Student: What surface does this antibody Fv cover on its target, an auto-transporter adhesin head GIN domain-containing protein from Flavobacteriales?

Target: MKTLKILMLLLATVSANLFAQRTIQFGKFTDKDGYPVKGTSFERGFEKQIIVNSYLVSNGNSVTITIPNSPAVNAFQSIVNSKFALQNGEISIVQIQAERKAVSQKIQMTAIKVTSVQLGDGTATIVLEPATLDNVYTGMNGNTR

Starting antibody: VH: QVQLQESGPGLVKPSETLSLTCTVSGFSLTLNEGHWVRQAPGKGLEWLGVIYSGDLPHYNTPFTSRLTISVDTSKNQFSLKLSSVTAADTAVYYCARLEGGDEPHWGQGTLVTVSS VL: EIVLTQSPDFQSVTPKEKVTITCRASQSVDSSLHWYQQKPDQSPKLLIKHASKLESGIPSRFSGSGSGTDFTLTINSLEAEDAATYYCQQDDGQPFTFGQGTKLEIK

Backbone model:
Amino acid sequence: MKTLKILMLLLATVSANLFAQRTIQFGKFTDKDGYPVKGTSFERGFEKQIIVNSYLVSNGNSVTITIPNSPAVNAFQSIVNSKFALQNGEISIVQIQAERKAVSQKIQMTAIKVTSVQLGDGTATIVLEPATLDNVYTGMNGNTR
Amino acid sequence: QVQLQESGPGLVKPSETLSLTCTVSGFSLTLNEGHWVRQAPGKGLEWLGVIYSGDLPHYNTPFTSRLTISVDTSKNQFSLKLSSVTAADTAVYYCARLEGGDEPHWGQGTLVTVSS
Amino acid sequence: EIVLTQSPDFQSVTPKEKVTITCRASQSVDSSLHWYQQKPDQSPKLLIKHASKLESGIPSRFSGSGSGTDFTLTINSLEAEDAATYYCQQDDGQPFTFGQGTKLEIK
């Protein structure tokens, strides 16, 4: 009797760990005129944001992102190595656990120069040089408001 | 010159599949998208869905079970299949690029009539 | 999904008059609201993008305003060629949606 309840409890914890989390990232940018750079996301709460397949923050606050091929790539290409900058940018790092989505971190940027856009197979790699970069960490209930 | 041109049968029997192709020129579907929009006679515009070459297609909710949109970037074409059609699917069907470039571009539209 | 409701559905107007068409969104679309003109047997033609930016080649008698949920298209001195159906369209959320249309006719 007790042994079966312990086994069921162990199975429940293993199952929860198997579904525990995956991480997805979304980018929300405004162009040089302050208009949104529309992405392709259909995720609830992140509609029309840019799907960010991967990101890397380097020394000197350089940020490299890889995004799917989409019209958003054209917005970055249009200002690559120019005097123009995106006004604002935000990468949201979103943890998915079971049915819940929670933003665990935001990378917030302003006055973002684009120094490289390289097309790959199905994706584009973009190098961003923001004037400011702030990392914001959020808890489940501490700083959502 | 950006151009989009719809092609396909103008008459489809009820319960069959409506199939259309949009051939594009003047831009590449690799970095752009393809939308389908329809307009029943005397009615308003209805967005059906979109495809991005780097992503899965996205459909308007009423059509998720009947609609397939696909893209072939090597032919610079994207397509629409709408299964199990009824008279309510009679419309002018437009293909469009709505998000790429500085301005949207629409095909001229093609009338598809669903009739016995 | 975001419902766009236009007003009026239909208006018969005299040339040279000012015409106002409104579009109300069921939730905020910020400035991601666009205005199209469609004449019979033609594809839709963009007039205004991002609520207030006049598209290249569109006469200056057309203007747009608003943000959030309430938007307005204005034709300041109607011309006979402006007889058409007008649609608002949003791309802030998905699915993309159109208003039901506003038909303008000349008296």
């Amino acid at each position: 009797m007790k042994t079966l309840k312990i086994l069921m409890l162990l199975l429940a914890t293993v199952s929860a760990n198997l579904f525990a989390q995956r991480t997805i990232q979304f980018g929300k940018f405004t162009d040089k005129d302050g208009y949104p750079v529309k992405g392709t996301s259909f995720e609830r709460g992140f509609e029309k944001q840019i799907i960010v397949n991967s990101y890397l923050v380097s020394n000197g606050n350089s940020v490299t992102i890889t995004i799917p091929n989409s019209p958003a790539v054209n917005a970055f290409q249009s200002i690559v190595n120019s005097k123009f900058a995106l006004q604002n940018g935000e990468i949201s790092i979103v943890q998915i656990q079971a049915e819940r989505k929670a933003v665990s971190q935001k990378i917030q940027m302003t006055a973002i120069k684009v120094t490289s856009v390289q097309l790959g197979d199905g994706t584009a790699t973009i190098v961003l040089e923001p004037a400011t970069l702030d990392n914001v960490y959020t808890g489940m209930n501490g700083n959502t408001r | 010159q950006v151009q989009l041109q719809e092609s396909g049968p103008g008459l489809v029997k009820p319960s069959e599949t409506l199939s259309l192709t949009c051939t594009v020129s003047g831009f590449s579907l690799t970095l752009n998208e393809g939308h389908w929009v329809r307009q029943a006679p005397g009615k308003g515009l209805e967005w059906l869905g979109v495809i991005y070459s780097g992503d899965l297609p996205h459909y308007n909710t009423p059509f998720t079970s009947r609609l397939t949109i696909s893209v072939d970037t090597s032919k610079n074409q994207f397509s629409l299949k709408l299964s199990s059609v009824t008279a309510a699917d009679t419309a002018v069907y437009y293909c469009a690029r709505l998000e790429g470039g500085d301005e949207p571009h629409w095909g001229q539209g093609t009338l598809v009539t669903v009739s016995s | 999904e975001i419902v766009l409701t236009q007003s009026p559905d239909f208006q018969s107007v005299t040339p040279k008059e000012k015409v106002t068409i409104t579009c109300r969104a069921s939730q905020s679309v910020d400035s991601s609201l666009h205005w199209y003109q469609q004449k019979p047997d033609q594809s839709p033609k963009l007039l205004i993008k991002h609520a207030s930016k006049l598209e290249s080649g569109i006469p200056s008698r057309f203007s747009g305003s608003g943000s959030g949920t309430d938007f307005t298209l204005t034709i300041n001195s109607l011309e006979a060629e402006d007889a058409a159906t007008y649609y608002c369209q949003q791309d802030d959320g998905q699915p993309f949606t159109f208003g039901q249309g506003t038909k303008l006719e000349i008296k």

Tutor: Mostly loops, including Tyr35, Lys38, Phe42 and Lys48, plus a helical stretch around Pro71. Target residues carry no prefix, while H: and L: mark the heavy and light chains, each numbered sequentially. All the structures and outcomes here come from computation, with no experimental measurement.

Student: H:Tyr52 rests against Thr40 and Pro71 and hydrogen-bonds to Lys48. Is H:Tyr52→Phe predicted to hold the target as well as the start does?

Tutor: No, far less well, and it has no reliable pose. Phenylalanine keeps the ring but lacks the hydroxyl, suggesting that the polar tip matters here.

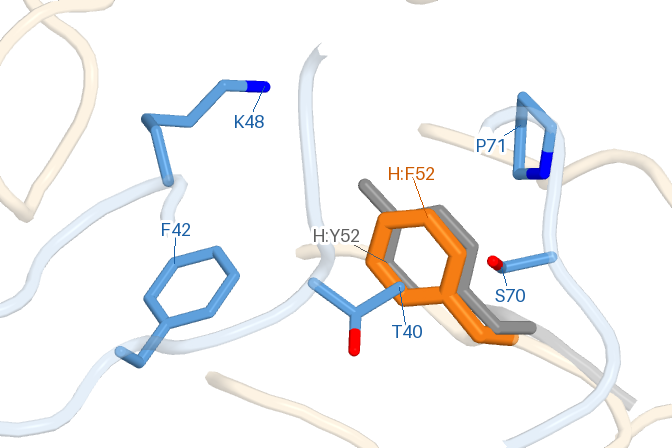
H:Tyr52→Phe is shown with the old side chain gray, the new one orange and target residues, including Thr40, Lys48 and Pro71, blue. Throughout, dashed lines are the polar contacts of just the one model drawn; the text counts only contacts that most of the models share.

Student: L:Asp92 forms a salt bridge with Lys38. Does L:Asp92→Ser cost any predicted binding?

Tutor: No, it stays about level. Serine only grazes Lys38 and Lys48, so this salt bridge seems dispensable. With no gain, the start remains the working design.

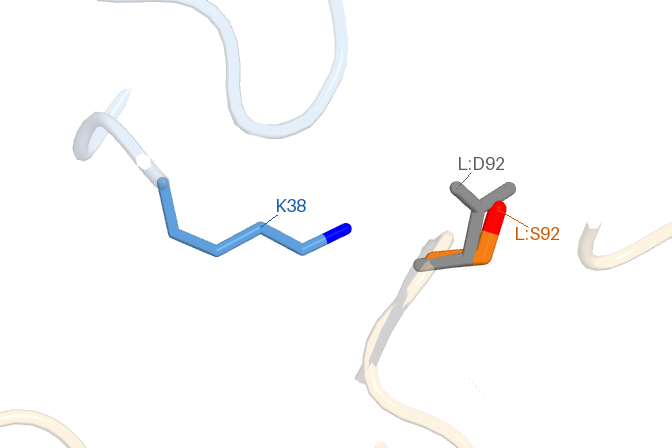
L:Asp92→Ser is shown beside target Lys38.

Student: L:Asp91 lightly touches Lys38 and Lys48. Does L:Asp91→Asn gain or lose computed affinity?

Tutor: It loses a great deal, and its placement is uncertain. Asparagine is similar in size but neutral, so negative charge near those lysines probably matters.

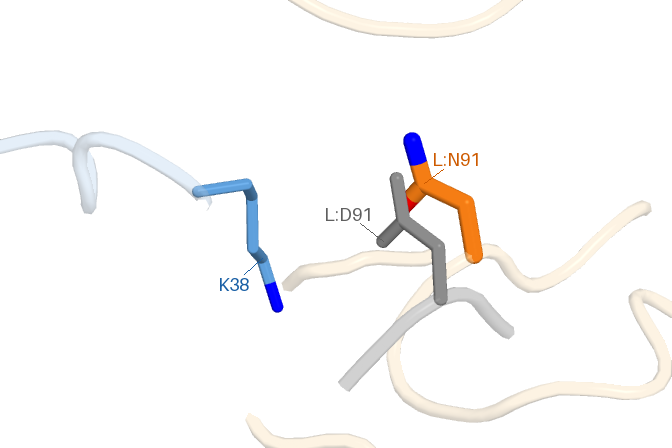
L:Asp91→Asn appears with target Lys38.

Student: H:Leu31 nestles against Asn69, Val73 and Leu119, with a backbone hydrogen bond to Asn74, while H:Gly100 grazes Pro71. Is H:Leu31→Ile + H:Gly100→Lys a predicted improvement?

Tutor: No, a large step backward, with no dependable pose. Altered branching or a long, charged chain beside Pro71 could interfere, but this candidate cannot separate them.

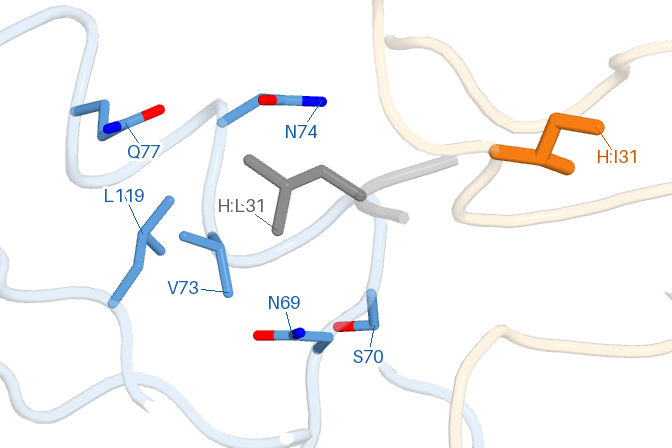
H:Leu31→Ile is overlaid on the earlier pose, near target Asn69, Val73 and Leu119.

Student: With H:Leu31→Gln alone, replacing the leucine against Val73 and Leu119, is the antibody expected to hold on as well?

Tutor: No, much less well. Its contacts cannot be assigned with confidence, but a polar amide is probably a poor partner for those hydrophobic side chains.

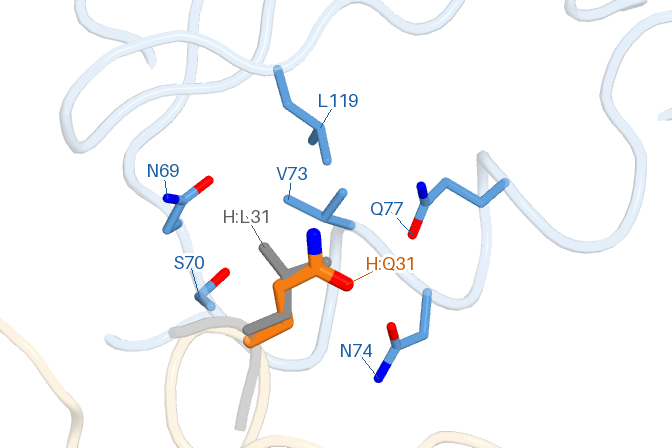
H:Leu31→Gln is shown among target Asn69, Val73, Asn74 and Leu119.

Student: L:Lys53 just brushes Tyr35. Does L:Lys53→Ile cost anything?

Tutor: Yes, predicted binding drops, though less steeply than in the earlier losses. The pose is uncertain, and so faint an original contact does not explain the result.

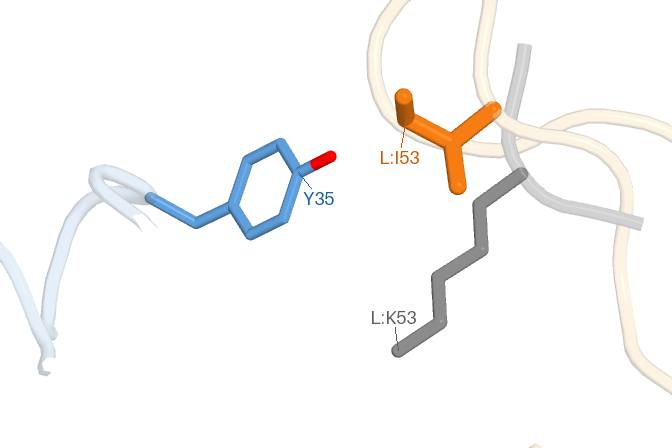
L:Lys53→Ile appears beside target Tyr35.

Student: What does H:Gly100→Tyr, at the glycine that skims Pro71, do to modelled affinity?

Tutor: It lowers it sharply, leaving no convincing pose. There may be no room for a ring, or the loop may need glycine's backbone flexibility. Either would also fit the candidate with lysine here.

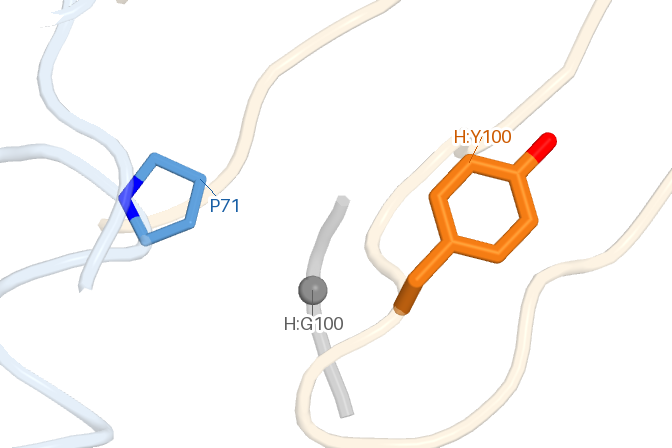
H:Gly100→Tyr is overlaid on the earlier pose beside target Pro71.

Student: H:Glu33 lies against Pro71. Is H:Glu33→Asp predicted to improve on the working design?

Tutor: Yes, and it is carried forward. Aspartate keeps both the charge and the Pro71 contact. Being one methylene shorter, it may fit more easily, though the contacts alone do not explain the gain.

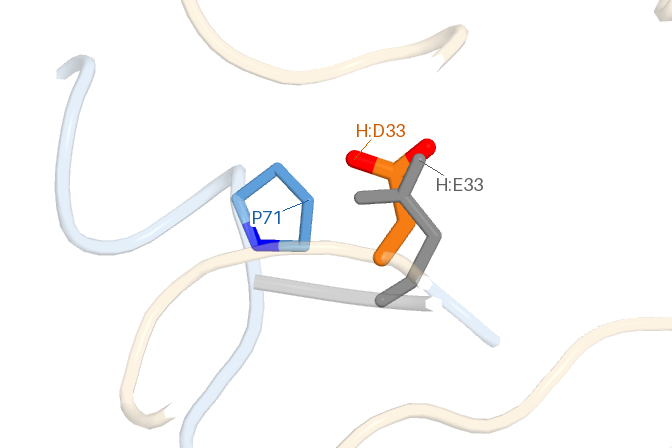
H:Glu33→Asp is shown against target Pro71.

Student: H:Tyr52 meets Thr40, Pro71 and Lys48, and H:Gly54 shares a backbone-to-backbone hydrogen bond with Asn69. Does H:Tyr52→Ser + H:Gly54→Asn hold on as well as the updated working design?

Tutor: No, its predicted hold is far weaker and its pose unresolved. Losing the ring and its far-reaching hydroxyl is a plausible cause, but the asparagine could contribute too.

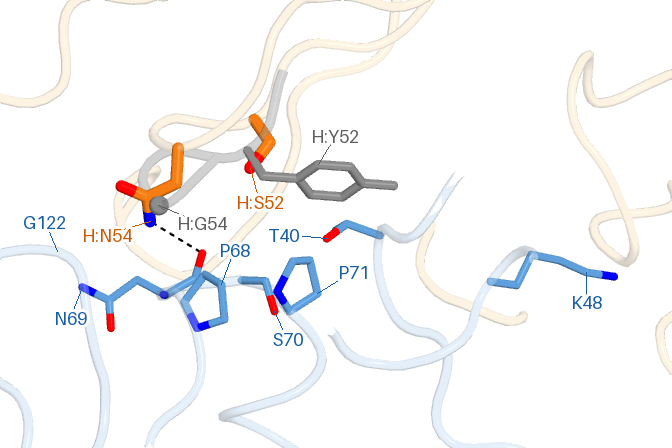
H:Tyr52→Ser + H:Gly54→Asn appears with target Thr40, Lys48, Asn69 and Pro71.

Student: L:Ser32 hydrogen-bonds to Lys38. Is there a price for L:Ser32→Gln?

Tutor: Yes, a heavy one in computed binding, and no trustworthy pose emerges. The longer, neutral side chain may give up serine's hydrogen bond without supplying anything in return.

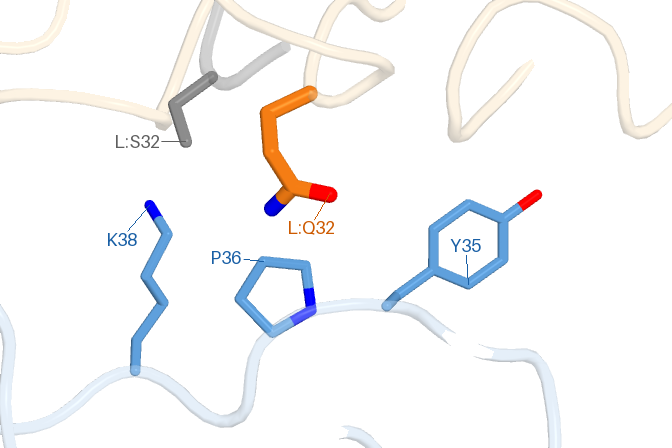
L:Ser32→Gln is shown near target Tyr35, Pro36 and Lys38.

Student: Does L:Asp92→Tyr, replacing the acid paired with Lys38, gain or lose predicted affinity?

Tutor: It loses heavily and cannot be placed reliably. Since serine is tolerated here, the ring's bulk is a likelier cause than the missing charge.

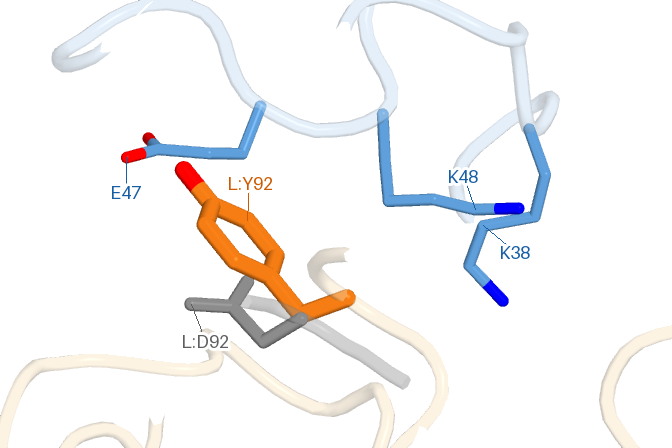
L:Asp92→Tyr appears with target Lys38, Glu47 and Lys48.

Student: H:Leu31 now sits against Asn69, Val73, Asn74 and Leu119. Is H:Leu31→Ile by itself a predicted improvement?

Tutor: No, a step backward. Isoleucine keeps those neighbours and the backbone bond to Asn74, but H:Tyr52 loses its hydrogen bond to Lys48, and L:Gln94 its contact with Glu47. Branching nearer the backbone may shift the whole interface. Taken with glutamine, this suggests that both shape and hydrophobicity count.

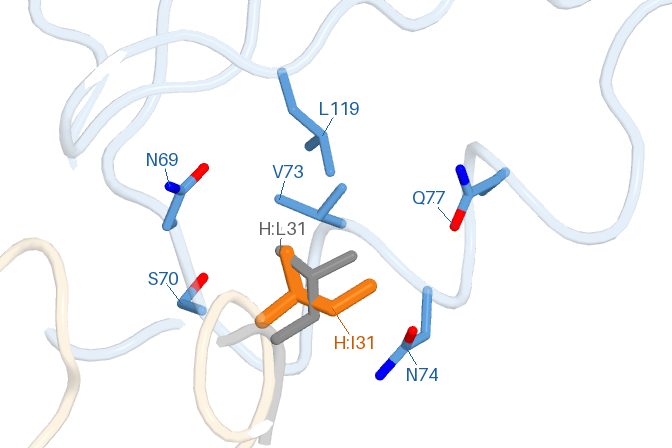
H:Leu31→Ile is shown among target Asn69, Val73, Asn74 and Leu119.

Student: L:Ser32→Glu replaces the serine hydrogen-bonded to Lys38. Is the modelled hold as good as before?

Tutor: Yes, and even better, so it joins the working design. Glutamate lies along Pro36 and Lys38 and forms a salt bridge with that lysine. Similarly sized glutamine fares badly, which points to charge as the benefit. The gain comes despite losing hydrogen bonds from H:Tyr52 to Lys48 and from H:Asp55 to Thr40, so the Lys48 bond may not be the whole reason tyrosine beats phenylalanine.

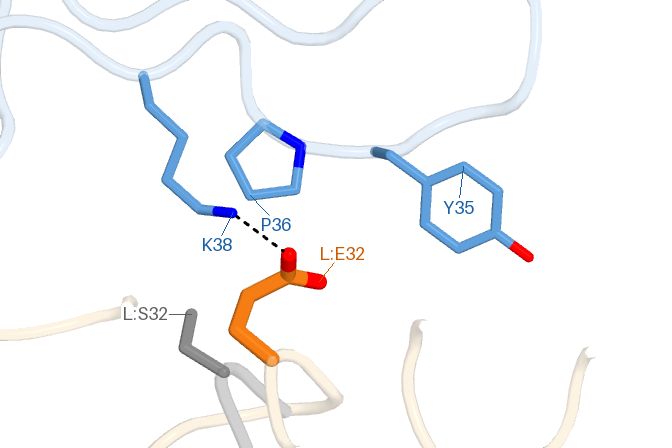
L:Ser32→Glu appears near target Tyr35, Pro36 and Lys38.

Student: H:Tyr52 still touches Thr40 and Pro71, and L:Asp91 now has a salt bridge with Lys38. Does H:Tyr52→Lys + L:Asp91→Trp cost anything?

Tutor: Yes, much predicted binding is lost, with no clear pose. The new lysine could repel Lys48, while tryptophan removes an acid beside Lys38 and adds bulk. Neither substitution can be blamed alone.

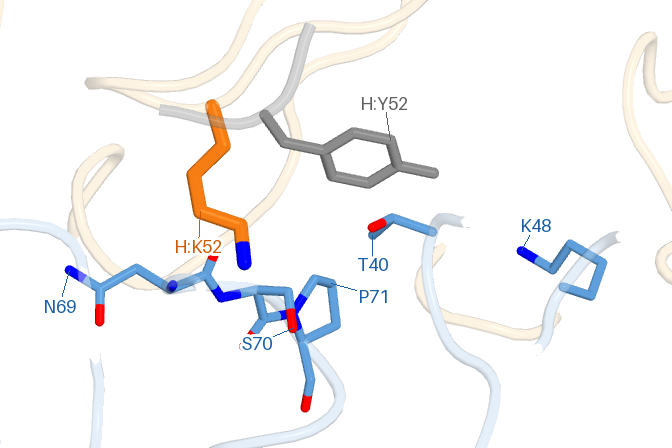
H:Tyr52→Lys is overlaid on the earlier pose near target Thr40, Lys48 and Pro71.

Student: H:Asp33 contacts Pro71, and H:Ser53 only brushes Asn69. Which way does computed affinity move with H:Asp33→Leu + H:Ser53→Lys?

Tutor: Far down, and the new contacts are uncertain. Together the substitutions add bulk and make the antibody more positive, either of which might disturb the fit, but their effects are not separated.

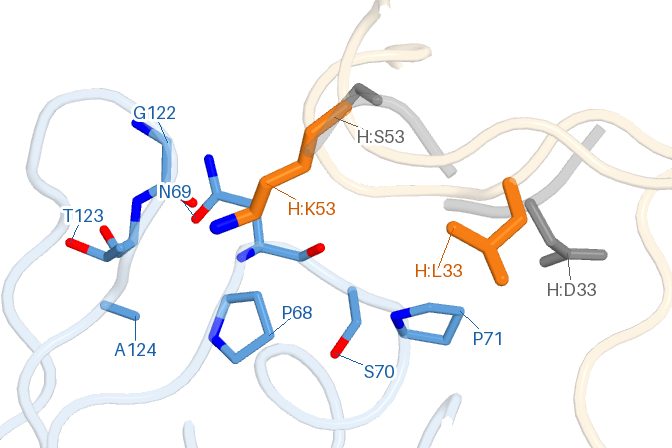
H:Asp33→Leu + H:Ser53→Lys is overlaid on the earlier pose near target Asn69, Ser70 and Pro71.

Student: H:Gly54 now just grazes Asn69, while L:Gln94 touches Phe42, Glu47 and Lys48. Is H:Gly54→Ser + L:Gln94→Asp predicted to beat the working design?

Tutor: Yes, it is an improvement, and both are kept. H:Ser54 rests against Asn69 and hydrogen-bonds to its backbone, while L:Asp94 retains only the Phe42 contact. Elsewhere, H:Tyr52 regains its bond to Lys48, and L:Asp91 adds a backbone hydrogen bond to Lys38. These bonds may explain the gain, though neither substitution can take the credit alone.

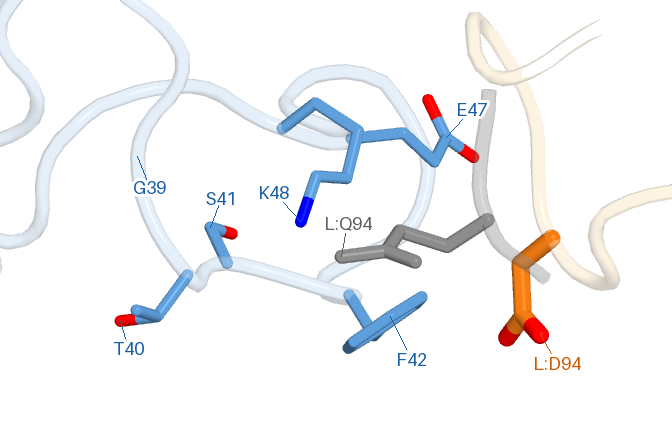
L:Gln94→Asp is shown with target Phe42, Glu47 and Lys48.

Student: Which candidate ranks highest overall?

Tutor: The one carrying H:Glu33→Asp + H:Gly54→Ser + L:Ser32→Glu + L:Gln94→Asp. It is predicted to bind far better than the start, with a confidently modelled interface.

Its sequence: VH: QVQLQESGPGLVKPSETLSLTCTVSGFSLTLNDGHWVRQAPGKGLEWLGVIYSSDLPHYNTPFTSRLTISVDTSKNQFSLKLSSVTAADTAVYYCARLEGGDEPHWGQGTLVTVSS VL: EIVLTQSPDFQSVTPKEKVTITCRASQSVDSELHWYQQKPDQSPKLLIKHASKLESGIPSRFSGSGSGTDFTLTINSLEAEDAATYYCQQDDGDPFTFGQGTKLEIK

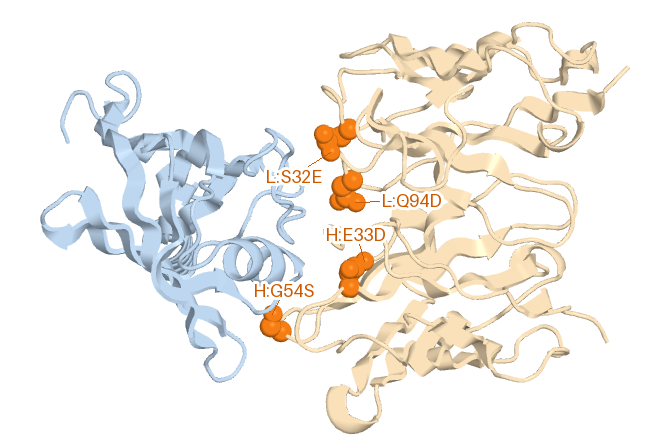
The whole complex is shown with the target pale blue, the antibody pale orange and side chains that differ from the start as orange spheres.

Student: So what does this target want from a binder?

Tutor: The predictions favor acids facing its lysines: L:Glu32 and L:Asp91 at Lys38, and H:Glu99 at Lys48. They favor leucine at H:31 against Val73 and Leu119, and tyrosine, hydroxyl included, at H:52 against Thr40 and Pro71. Beside Pro71 they prefer compact residues, H:Asp33 and H:Gly100, and they support H:Ser54 and L:Asp94 as a pair.

The target's aromatic rings are covered too. Tyr35 meets L:His50 and L:Lys53, where lysine outranks isoleucine. Phe42 meets L:Asp94 along with H:Trp47, H:Val50, H:His58 and L:Phe96, although no candidate varies those latter positions.

The predictions argue against bulky residues at H:100 or L:92, neutral amides at L:32 or L:91, and a polar or beta-branched replacement for H:Leu31. On this surface, even a conservative substitution can carry a large predicted cost.